The target was an N-acetylmuramoyl-L-alanine amidase from Bacteroidota.

Target sequence: MRGINYIAVHCSATQPNAKVSAIQNYWRQQLGWKSPGYHVIVEAGGNAVELLPIDQVSNGVAGYNSQTINICYIGGIDADGKPKDTRTCAQKLTLLRYLTAWRKKFPNAKIQGHRDFPKVSKACPSFDAKTEYKDV

Starting nanobody, numbered sequentially along the chain: QVQLVESGGGLVQAGGSLRLSCAASGSTSRILVMGWYRQAPGKERELVAAINGIDGYTYYADSVKGRFTISRDNAKNTVYLQMNSLKPEDTAVYYCAARDYDTGEKYWGQGTQVTVSS

A model of the two together, with the target as the first chain:
Amino acid sequence: MRGINYIAVHCSATQPNAKVSAIQNYWRQQLGWKSPGYHVIVEAGGNAVELLPIDQVSNGVAGYNSQTINICYIGGIDADGKPKDTRTCAQKLTLLRYLTAWRKKFPNAKIQGHRDFPKVSKACPSFDAKTEYKDV
Amino acid sequence: QVQLVESGGGLVQAGGSLRLSCAASGSTSRILVMGWYRQAPGKERELVAAINGIDGYTYYADSVKGRFTISRDNAKNTVYLQMNSLKPEDTAVYYCAARDYDTGEKYWGQGTQVTVSS
């Protein structure tokens, strides 16, 4: 198992009901990626789609991916593209379930949002994940 | 920086059609939502239509639903607004807009005039 120092929380920067297939197509067609951006995506209804085993590297945070597990909720913007915390109650529960389990496996890992990484000026995940999950 | 260039405006009779185009250039990698606003004389700029390049989600103002269609060519970083069944109240300057999700910065085109004669 690779060393895990971070558990990064993301949003997809889409409407909450976007399809996982649309997001995967964007990665492949527009960005040219051969691997998923995240290990887990959480749909608006709370269903978790596991795209990549956590022992493999996903493309979530440039410069940190080898030491990071990446989880994403679908959402994070309004219709005009402005950052917004669109997490449903079901998504909040599923995120907490995954983060709690991974925190137990990797007790030294930091749980934080994409925007909380060094030299990053980002809105992702459109809420303060570092503060929200500080006691997990 | 991102630059937006509109084209396709003009004068048209009521009931006619126009197609607007907006090409984005520059640092476009984080431009996910693009759209169109319009501003009639003496009125505030209003959102007309928007499209997200990731999931294809489209938004339309109630006043244009069923008549206008927004689309996007991600490879060209270009959005289009097909305007059908035009009415004199659609007369406005139409502005292309794009938002950089991560910085929150919003970019505007120069605007293109659409005039619908009765």
């Amino acid at each position: 198992m690779r060393g895990i120092n971070y558990i990064a929380v993301h949003c997809s920067a889409t409407q909450p009901n976007a399809k996982v297939s649309a997001i995967q197509n964007y990665w492949r067609q527009q960005l040219g990626w051969k691997s998923p951006g995240y290990h887990v995506i959480v749909e608006a209804g709370g269903n978790a789609v596991e795209l990549l085993p956590i022992d493999q590297v996903s493309n979530g945070v440039a410069g940190y991916n080898s030491q990071t597990i990446n989880i994403c909720y679908i959402g994070g913007i309004d219709a005009d593209g402005k950052p917004k915390d669109t997490r449903t109650c079901a998504q909040k529960l599923t995120l907490l379930r995954y983060l709690t389990a991974w925190r137990k496996k990797f007790p030294n890992a930091k749980i934080q949002g994409h925007r909380d990484f060094p030299k990053v000026s980002k809105a992702c995940p459109s809420f303060d994940a570092k503060t929200e999950y500080k006691d997990v | 920086q991102v630059q937006l260039v509109e084209s396709g405006g003009g004068l048209v009779q009521a009931g006619g059609s126009l197609r607007l185009s907006c090409a984005a250039s520059g640092s476009t990698s984080r431009i996910l939502v693009m759209g169109w606003y319009r501003q009639a004389p003496g009125k505030e700029r209003e959102l007309v239509a928007a499209i997200n390049g990731i999931d294809g989600y489209t938004y339309y103002a109630d006043s244009v639903k069923g008549r206008f269609t927004i689309s996007r060519d991600n490879a060209k970083n270009t959005v289009y607004l097909q305007m059908n069944s035009l009415k004199p109240e659609d007369t406005a300057v139409y502005y292309c807009a794009a938002r950089d999700y991560d910085t929150g910065e919003k970019y505007w085109g120069q605007g293109t005039q659409v005039t619908v004669s009765s």

All structures and effects described here were computed, and none was measured in a lab.

## Mutant 1

The first mutant was I54->Q/Y101->R. In the binder's CDR2, I54 lay against target T14, I23 and Y26, while Y101 in CDR3 nestled among target residues including A13, I77, P83 and C124. Predicted affinity was far lower, and no reliable pose emerged. Both largely nonpolar sites may have been poor homes for polar replacements.

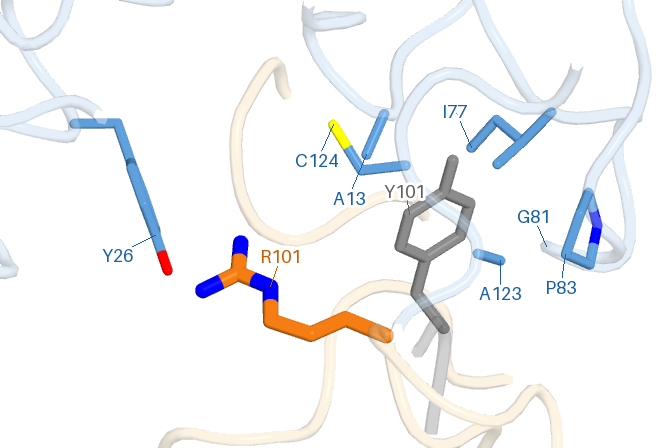
Y101->R on the earlier pose, with the old side chain gray, the new one orange, and target residues including A13, I77 and P83 blue. Here and below, any dashes link polar atoms that lie close in one sampled model; the text follows the consensus of the predictions, so the two can differ.

## Mutant 2

A50->F/Y101->Q replaced the same tyrosine and an alanine that grazed target A79. According to the prediction, the pair made the binder much worse at holding the target. The model could not place it reliably, leaving the lost ring and crowding at position 50 both plausible causes.

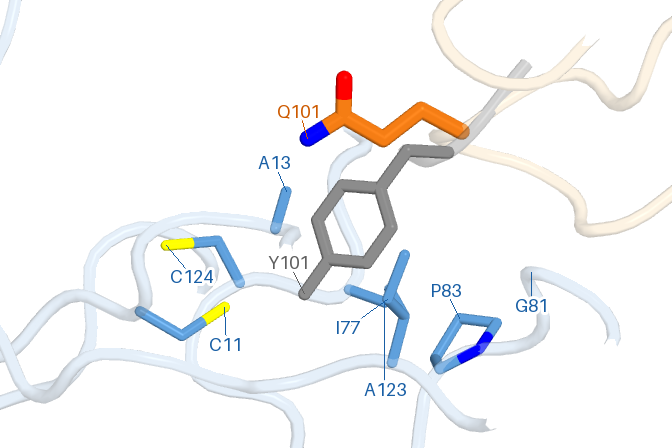
Y101->Q beside target A13, I77, P83 and C124.

## Mutant 3

Next came Y57->F/R99->E/D102->N. Binder Y57 rested on target Q15 and A79, while R99 and D102 formed salt bridges with target D80 and K122, respectively. The model expected binding to fall steeply and gave no dependable pose. Removing both charge pairs and setting an acid near target D80 probably contributed.

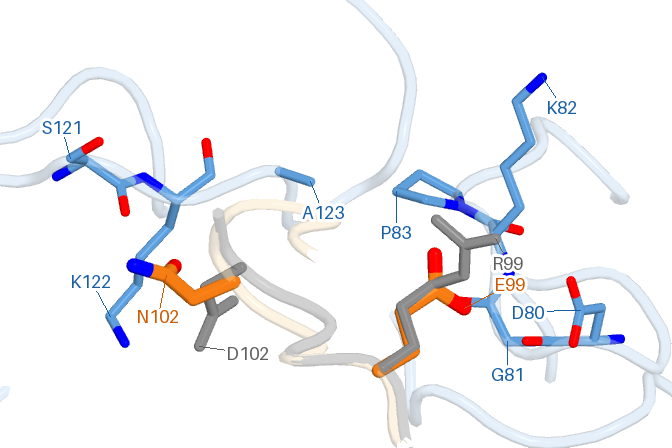
R99->E/D102->N on the earlier pose, near target D80 and K122.

## Mutant 4

S29->L/R99->Y/Y101->V altered two well-connected CDR3 residues and a CDR1 serine that brushed target Y26. Computed affinity was lower. L29 reached target Y26 and L31, but Y99 lay along target G81, K82 and P83 without a salt bridge, and V101 touched only target A13. The CDR3 losses apparently outweighed the CDR1 gain.

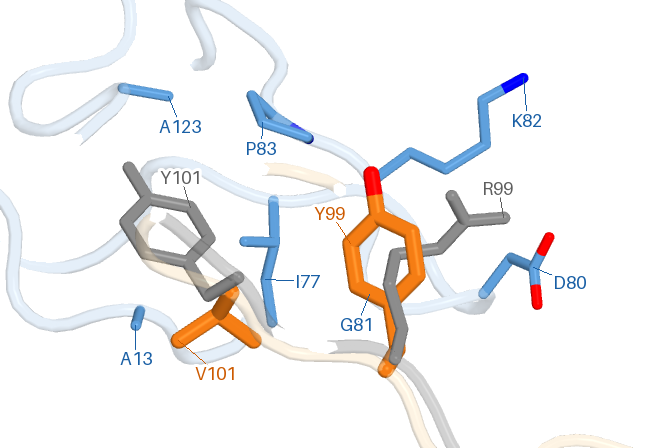
R99->Y/Y101->V with target A13, D80, K82 and P83.

## Mutant 5

D102->F/K106->F replaced the binder's salt bridge partners for target K122 and D80. The prediction made this binder worse at holding the target. F102 leaned on target K122 but lost the backbone hydrogen bond to A123, and F106 hardly reached D80. The rings seemingly offered too little in exchange for the polar bonds.

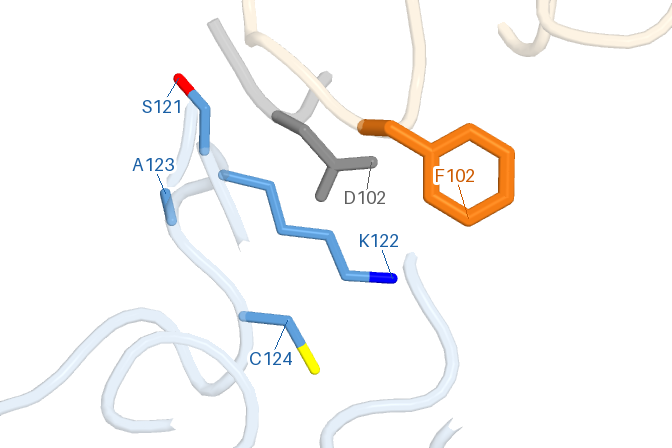
D102->F beside target K122 and A123.

## Mutant 6

S29->R/G104->D changed two little-used positions: S29 skimmed target Y26, and G104 had no lasting contact. The model expected binding to rise sharply, and this mutant became the current lead.

D104 settled against target P83 and K122 and hydrogen-bonded to the A123 backbone, whereas R29 found no steady partner. Binder L32 gained target A13 and I77, while Y101 let go of target I77 and C124. The contacts pointed to D104 as the likelier cause, although neither mutation was tested alone.

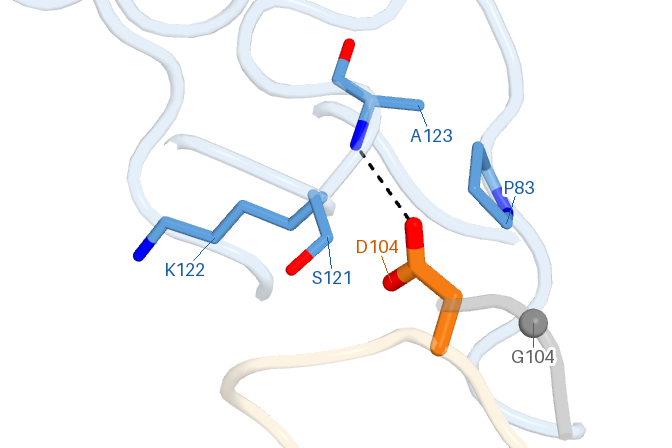
G104->D with target P83, S121, K122 and A123.

## Mutant 7

G53->F/D102->F/K106->L was built on that lead, in which G53 grazed target Y26, D102 only brushed target S121 and K122, and K106 paired with target D80. Predicted affinity was higher, and all three mutations were carried forward.

The pose shifted. F53 lay against target Y26 and F102 against target L31 and W33, while L106 made no lasting contact. Binder Y101 now sat by target Y26 and L31, and the CDR1 backbone bonded to target Y26 and Q30. Unlike in mutant 5, F102 had found a hydrophobic patch, and the new aromatic packing plausibly repaid the lost salt bridge.

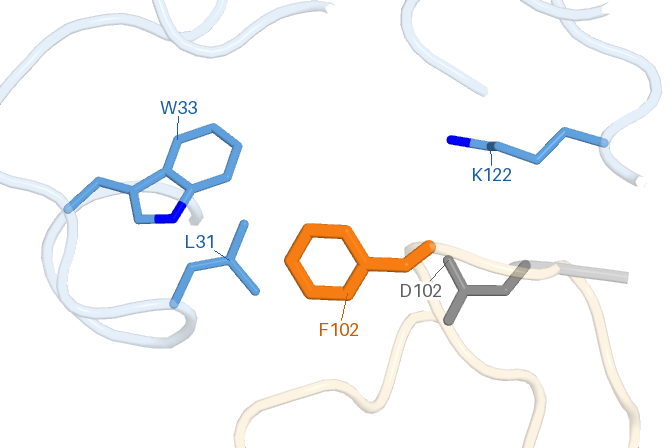
D102->F with target L31, W33 and K122.

## Mutant 8

Y57->E/Y101->R put charges in place of two tyrosines, the first on target Q15 and the second on target Y26 and L31. According to the prediction, the binder became far worse at holding the target than the current lead. No pose could be trusted, but arginine presumably suited this nonpolar patch poorly.

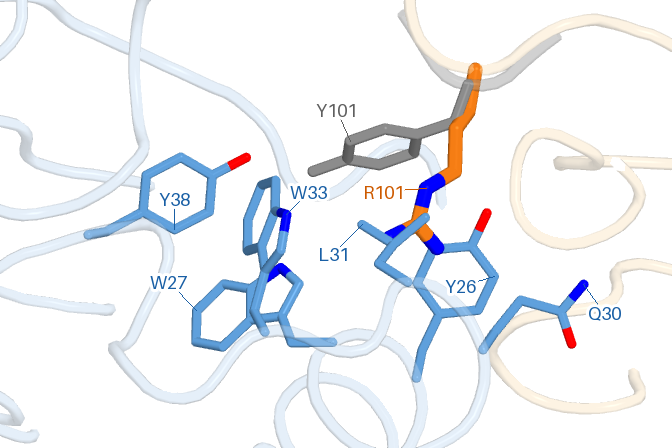
Y101->R on the earlier pose, near target Y26, W27, L31 and W33.

## Mutant 9

T28->Q/R29->L/I31->H reworked CDR1, where T28 and R29 hydrogen-bonded to target Q30 and the I31 backbone to target Y26. Binding was expected to fall a long way. H31 kept its backbone bond, but Q28, L29 and the binder's framework R72 all lacked the former bonds to target Q30, suggesting that this polar network mattered.

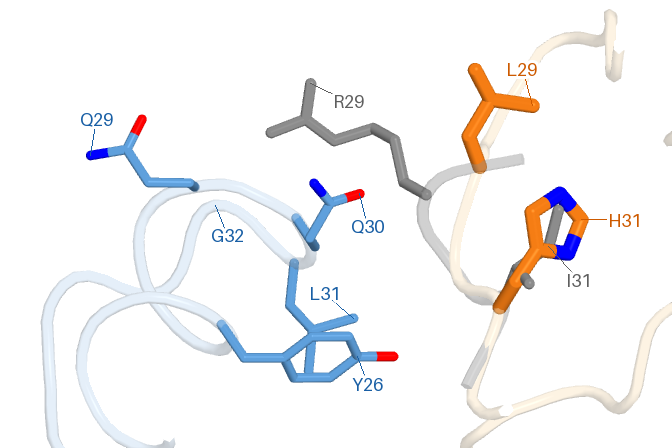
R29->L/I31->H near target Y26 and Q30.

## Mutant 10

Y57->V/T103->I exchanged the ring on target Q15 and a threonine whose backbone bonded to target S121. Modelled affinity was lower. V57 still touched Q15, and binder D104 picked up a bond to S121 as I103 lost it, but binder D55 slipped off target A18. These modest changes did not clearly explain the drop.

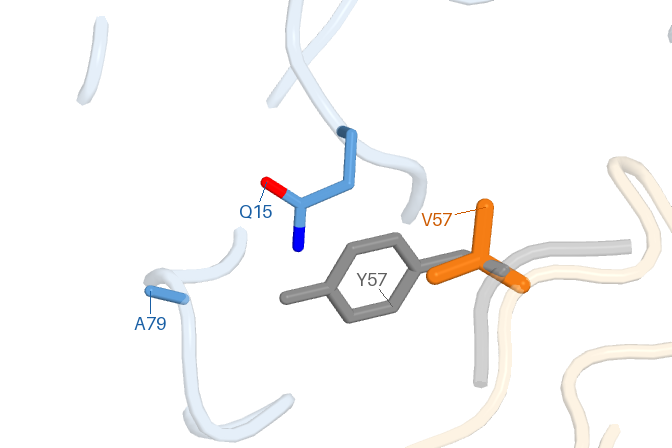
Y57->V beside target Q15 and A79.

## Mutant 11

The next mutant was D55->T/Y101->F. D55 touched target T14 and A18 and hydrogen-bonded to the Q15 backbone, while Y101 lay on target Y26 and L31. The prediction left the binder much worse at holding the target, with no reliable pose. The aspartate's bond, the tyrosine's hydroxyl or both may have been needed.

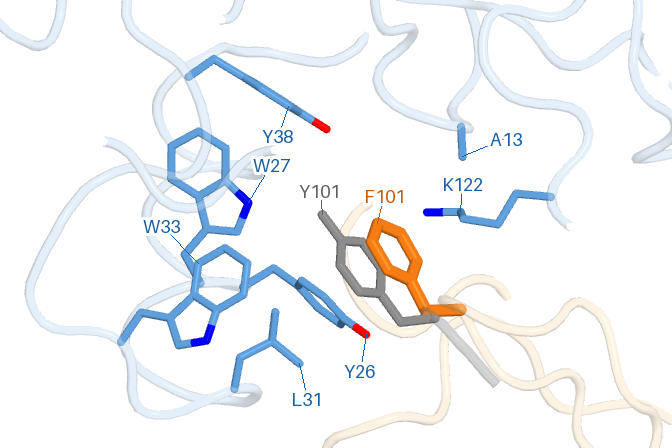
Y101->F on the earlier pose, among target Y26, W27, L31 and W33.

## Mutant 12

D55->F/F102->D swapped the aspartate bonded to target Q15 with the ring covering target L31 and W33. The model expected binding to fall heavily and could not settle on a pose. A phenylalanine side chain cannot supply that hydrogen bond, and an acid probably sat badly on the hydrophobic patch.

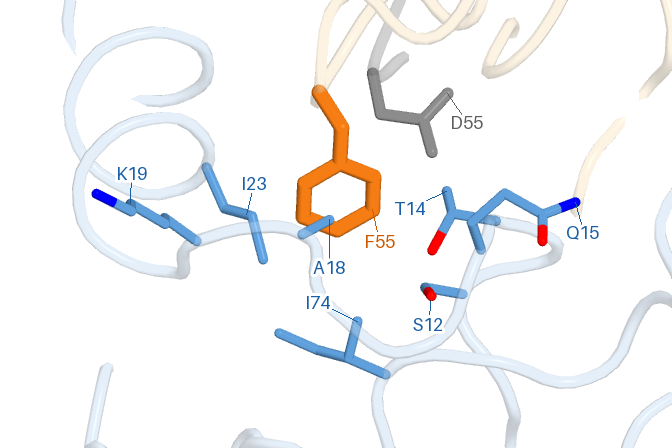
D55->F near target T14, Q15 and A18.

## Mutant 13

I54->V/Y57->E/Y101->L shortened the residue on target T14, I23 and Y26 and removed the rings on target Q15 and L31. Predicted affinity was far lower. With no dependable pose, reduced packing was a reasonable guess, but no single mutation could be blamed.

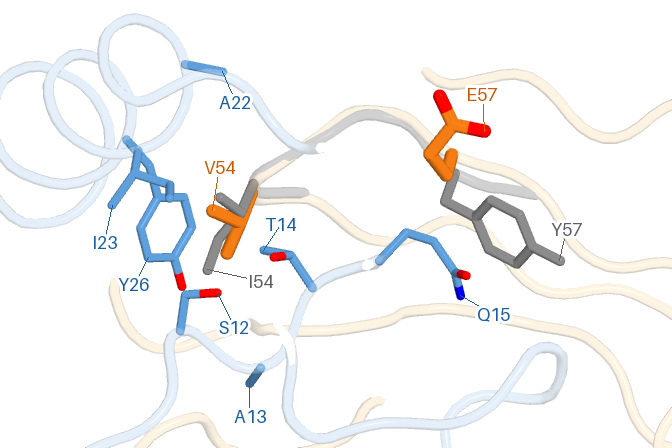
I54->V/Y57->E with target T14, Q15, I23 and Y26.

## Mutant 14

Y59->L/Y101->F/F102->W changed three aromatics: Y59 on target D80, and Y101 and F102 on the target's Y26, L31 and W33 patch. According to the prediction, the binder held the target far less well. Yet L59 still met target D80, F101 added target W33, and W102 touched W33 and A62. The contacts gave no clear explanation, though mutant 11 had also lacked the Y101 hydroxyl.

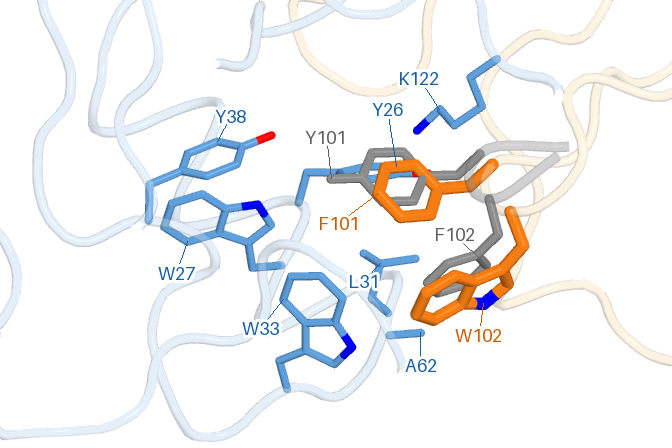
Y101->F/F102->W among target Y26, W27, L31, W33 and A62.

## Mutant 15

R30->S/V33->S placed two serines in CDR1. R30 had only skimmed target Y26 and L31, and V33 no longer had a steady partner. The model expected binding to rise, and this mutant became the current lead.

Neither serine added a contact. Instead, the binder's R29 backbone bonded to target Q30, its L32 regained target A13, and its framework L47 met target D80. Smaller side chains may have let the surrounding residues seat more closely.

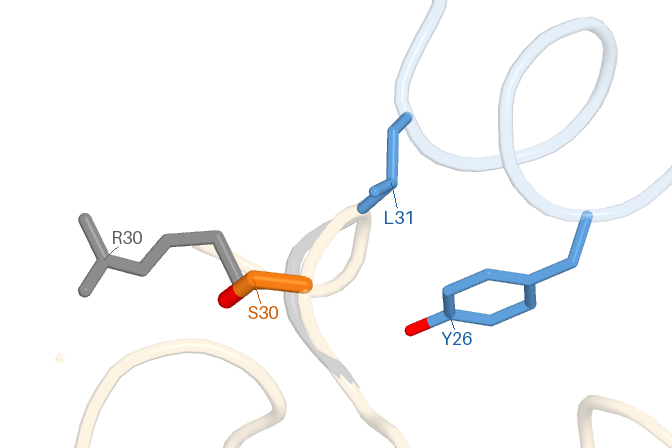
R30->S near target Y26 and L31.

## Mutant 16

I54->P/Y57->F altered the CDR2 residues lying on target T14, I23 and Y26 and on target Q15 and A79, respectively. Computed affinity was much lower. P54 lost I23 and F57 lost A79. Farther away, binder Y101 gained target W33 but lost a hydrogen bond to target W27, and F102 left target L31. Looser CDR2 packing may have unsettled CDR3 as well.

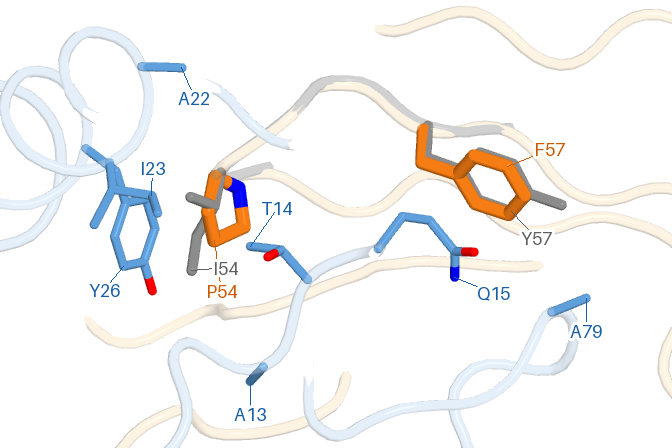
I54->P/Y57->F with target T14, Q15, I23, Y26 and A79.

## What the predictions favored

The best design was mutant 15, which carried S29->R/R30->S/V33->S/G53->F/D102->F/G104->D/K106->L. It had a confidently modelled interface and was predicted to bind far better than the starting nanobody.

Final sequence: QVQLVESGGGLVQAGGSLRLSCAASGSTRSILSMGWYRQAPGKERELVAAINFIDGYTYYADSVKGRFTISRDNAKNTVYLQMNSLKPEDTAVYYCAARDYFTDELYWGQGTQVTVSS

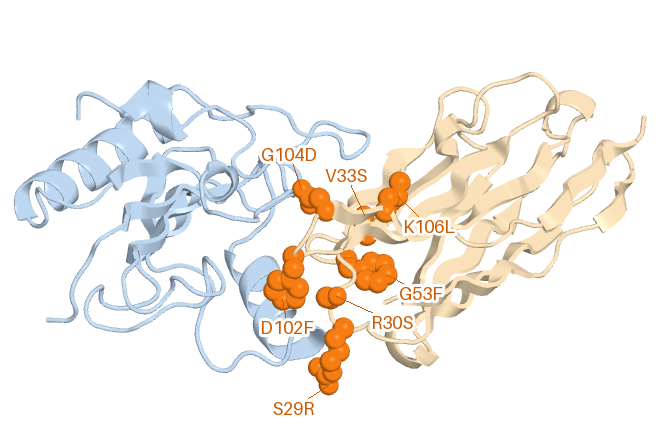
The final complex, with the target pale blue, the binder pale orange and the mutated side chains as orange spheres.

The predictions favored aromatic cover for the target's Y26, L31 and W33, supplied by binder F53, Y101 and F102, with the tyrosine also hydrogen-bonding to target W27. In CDR2, they favored a full-sized isoleucine at 54 reaching target I23, an aspartate at 55 bonding to the target's Q15 backbone, and a tyrosine at 57. Around this core they preferred polar anchors, with binder R29 and R72 on target Q30 and binder T103 and D104 on the target's S121 to A123 loop, along with small residues at binder positions 30 and 33.

They argued against replacing Y101, trimming the CDR2 side chains, putting charge on the hydrophobic patch or breaking the bonds to target Q30. Because mutations always came in groups, each preference for a single position remained an inference.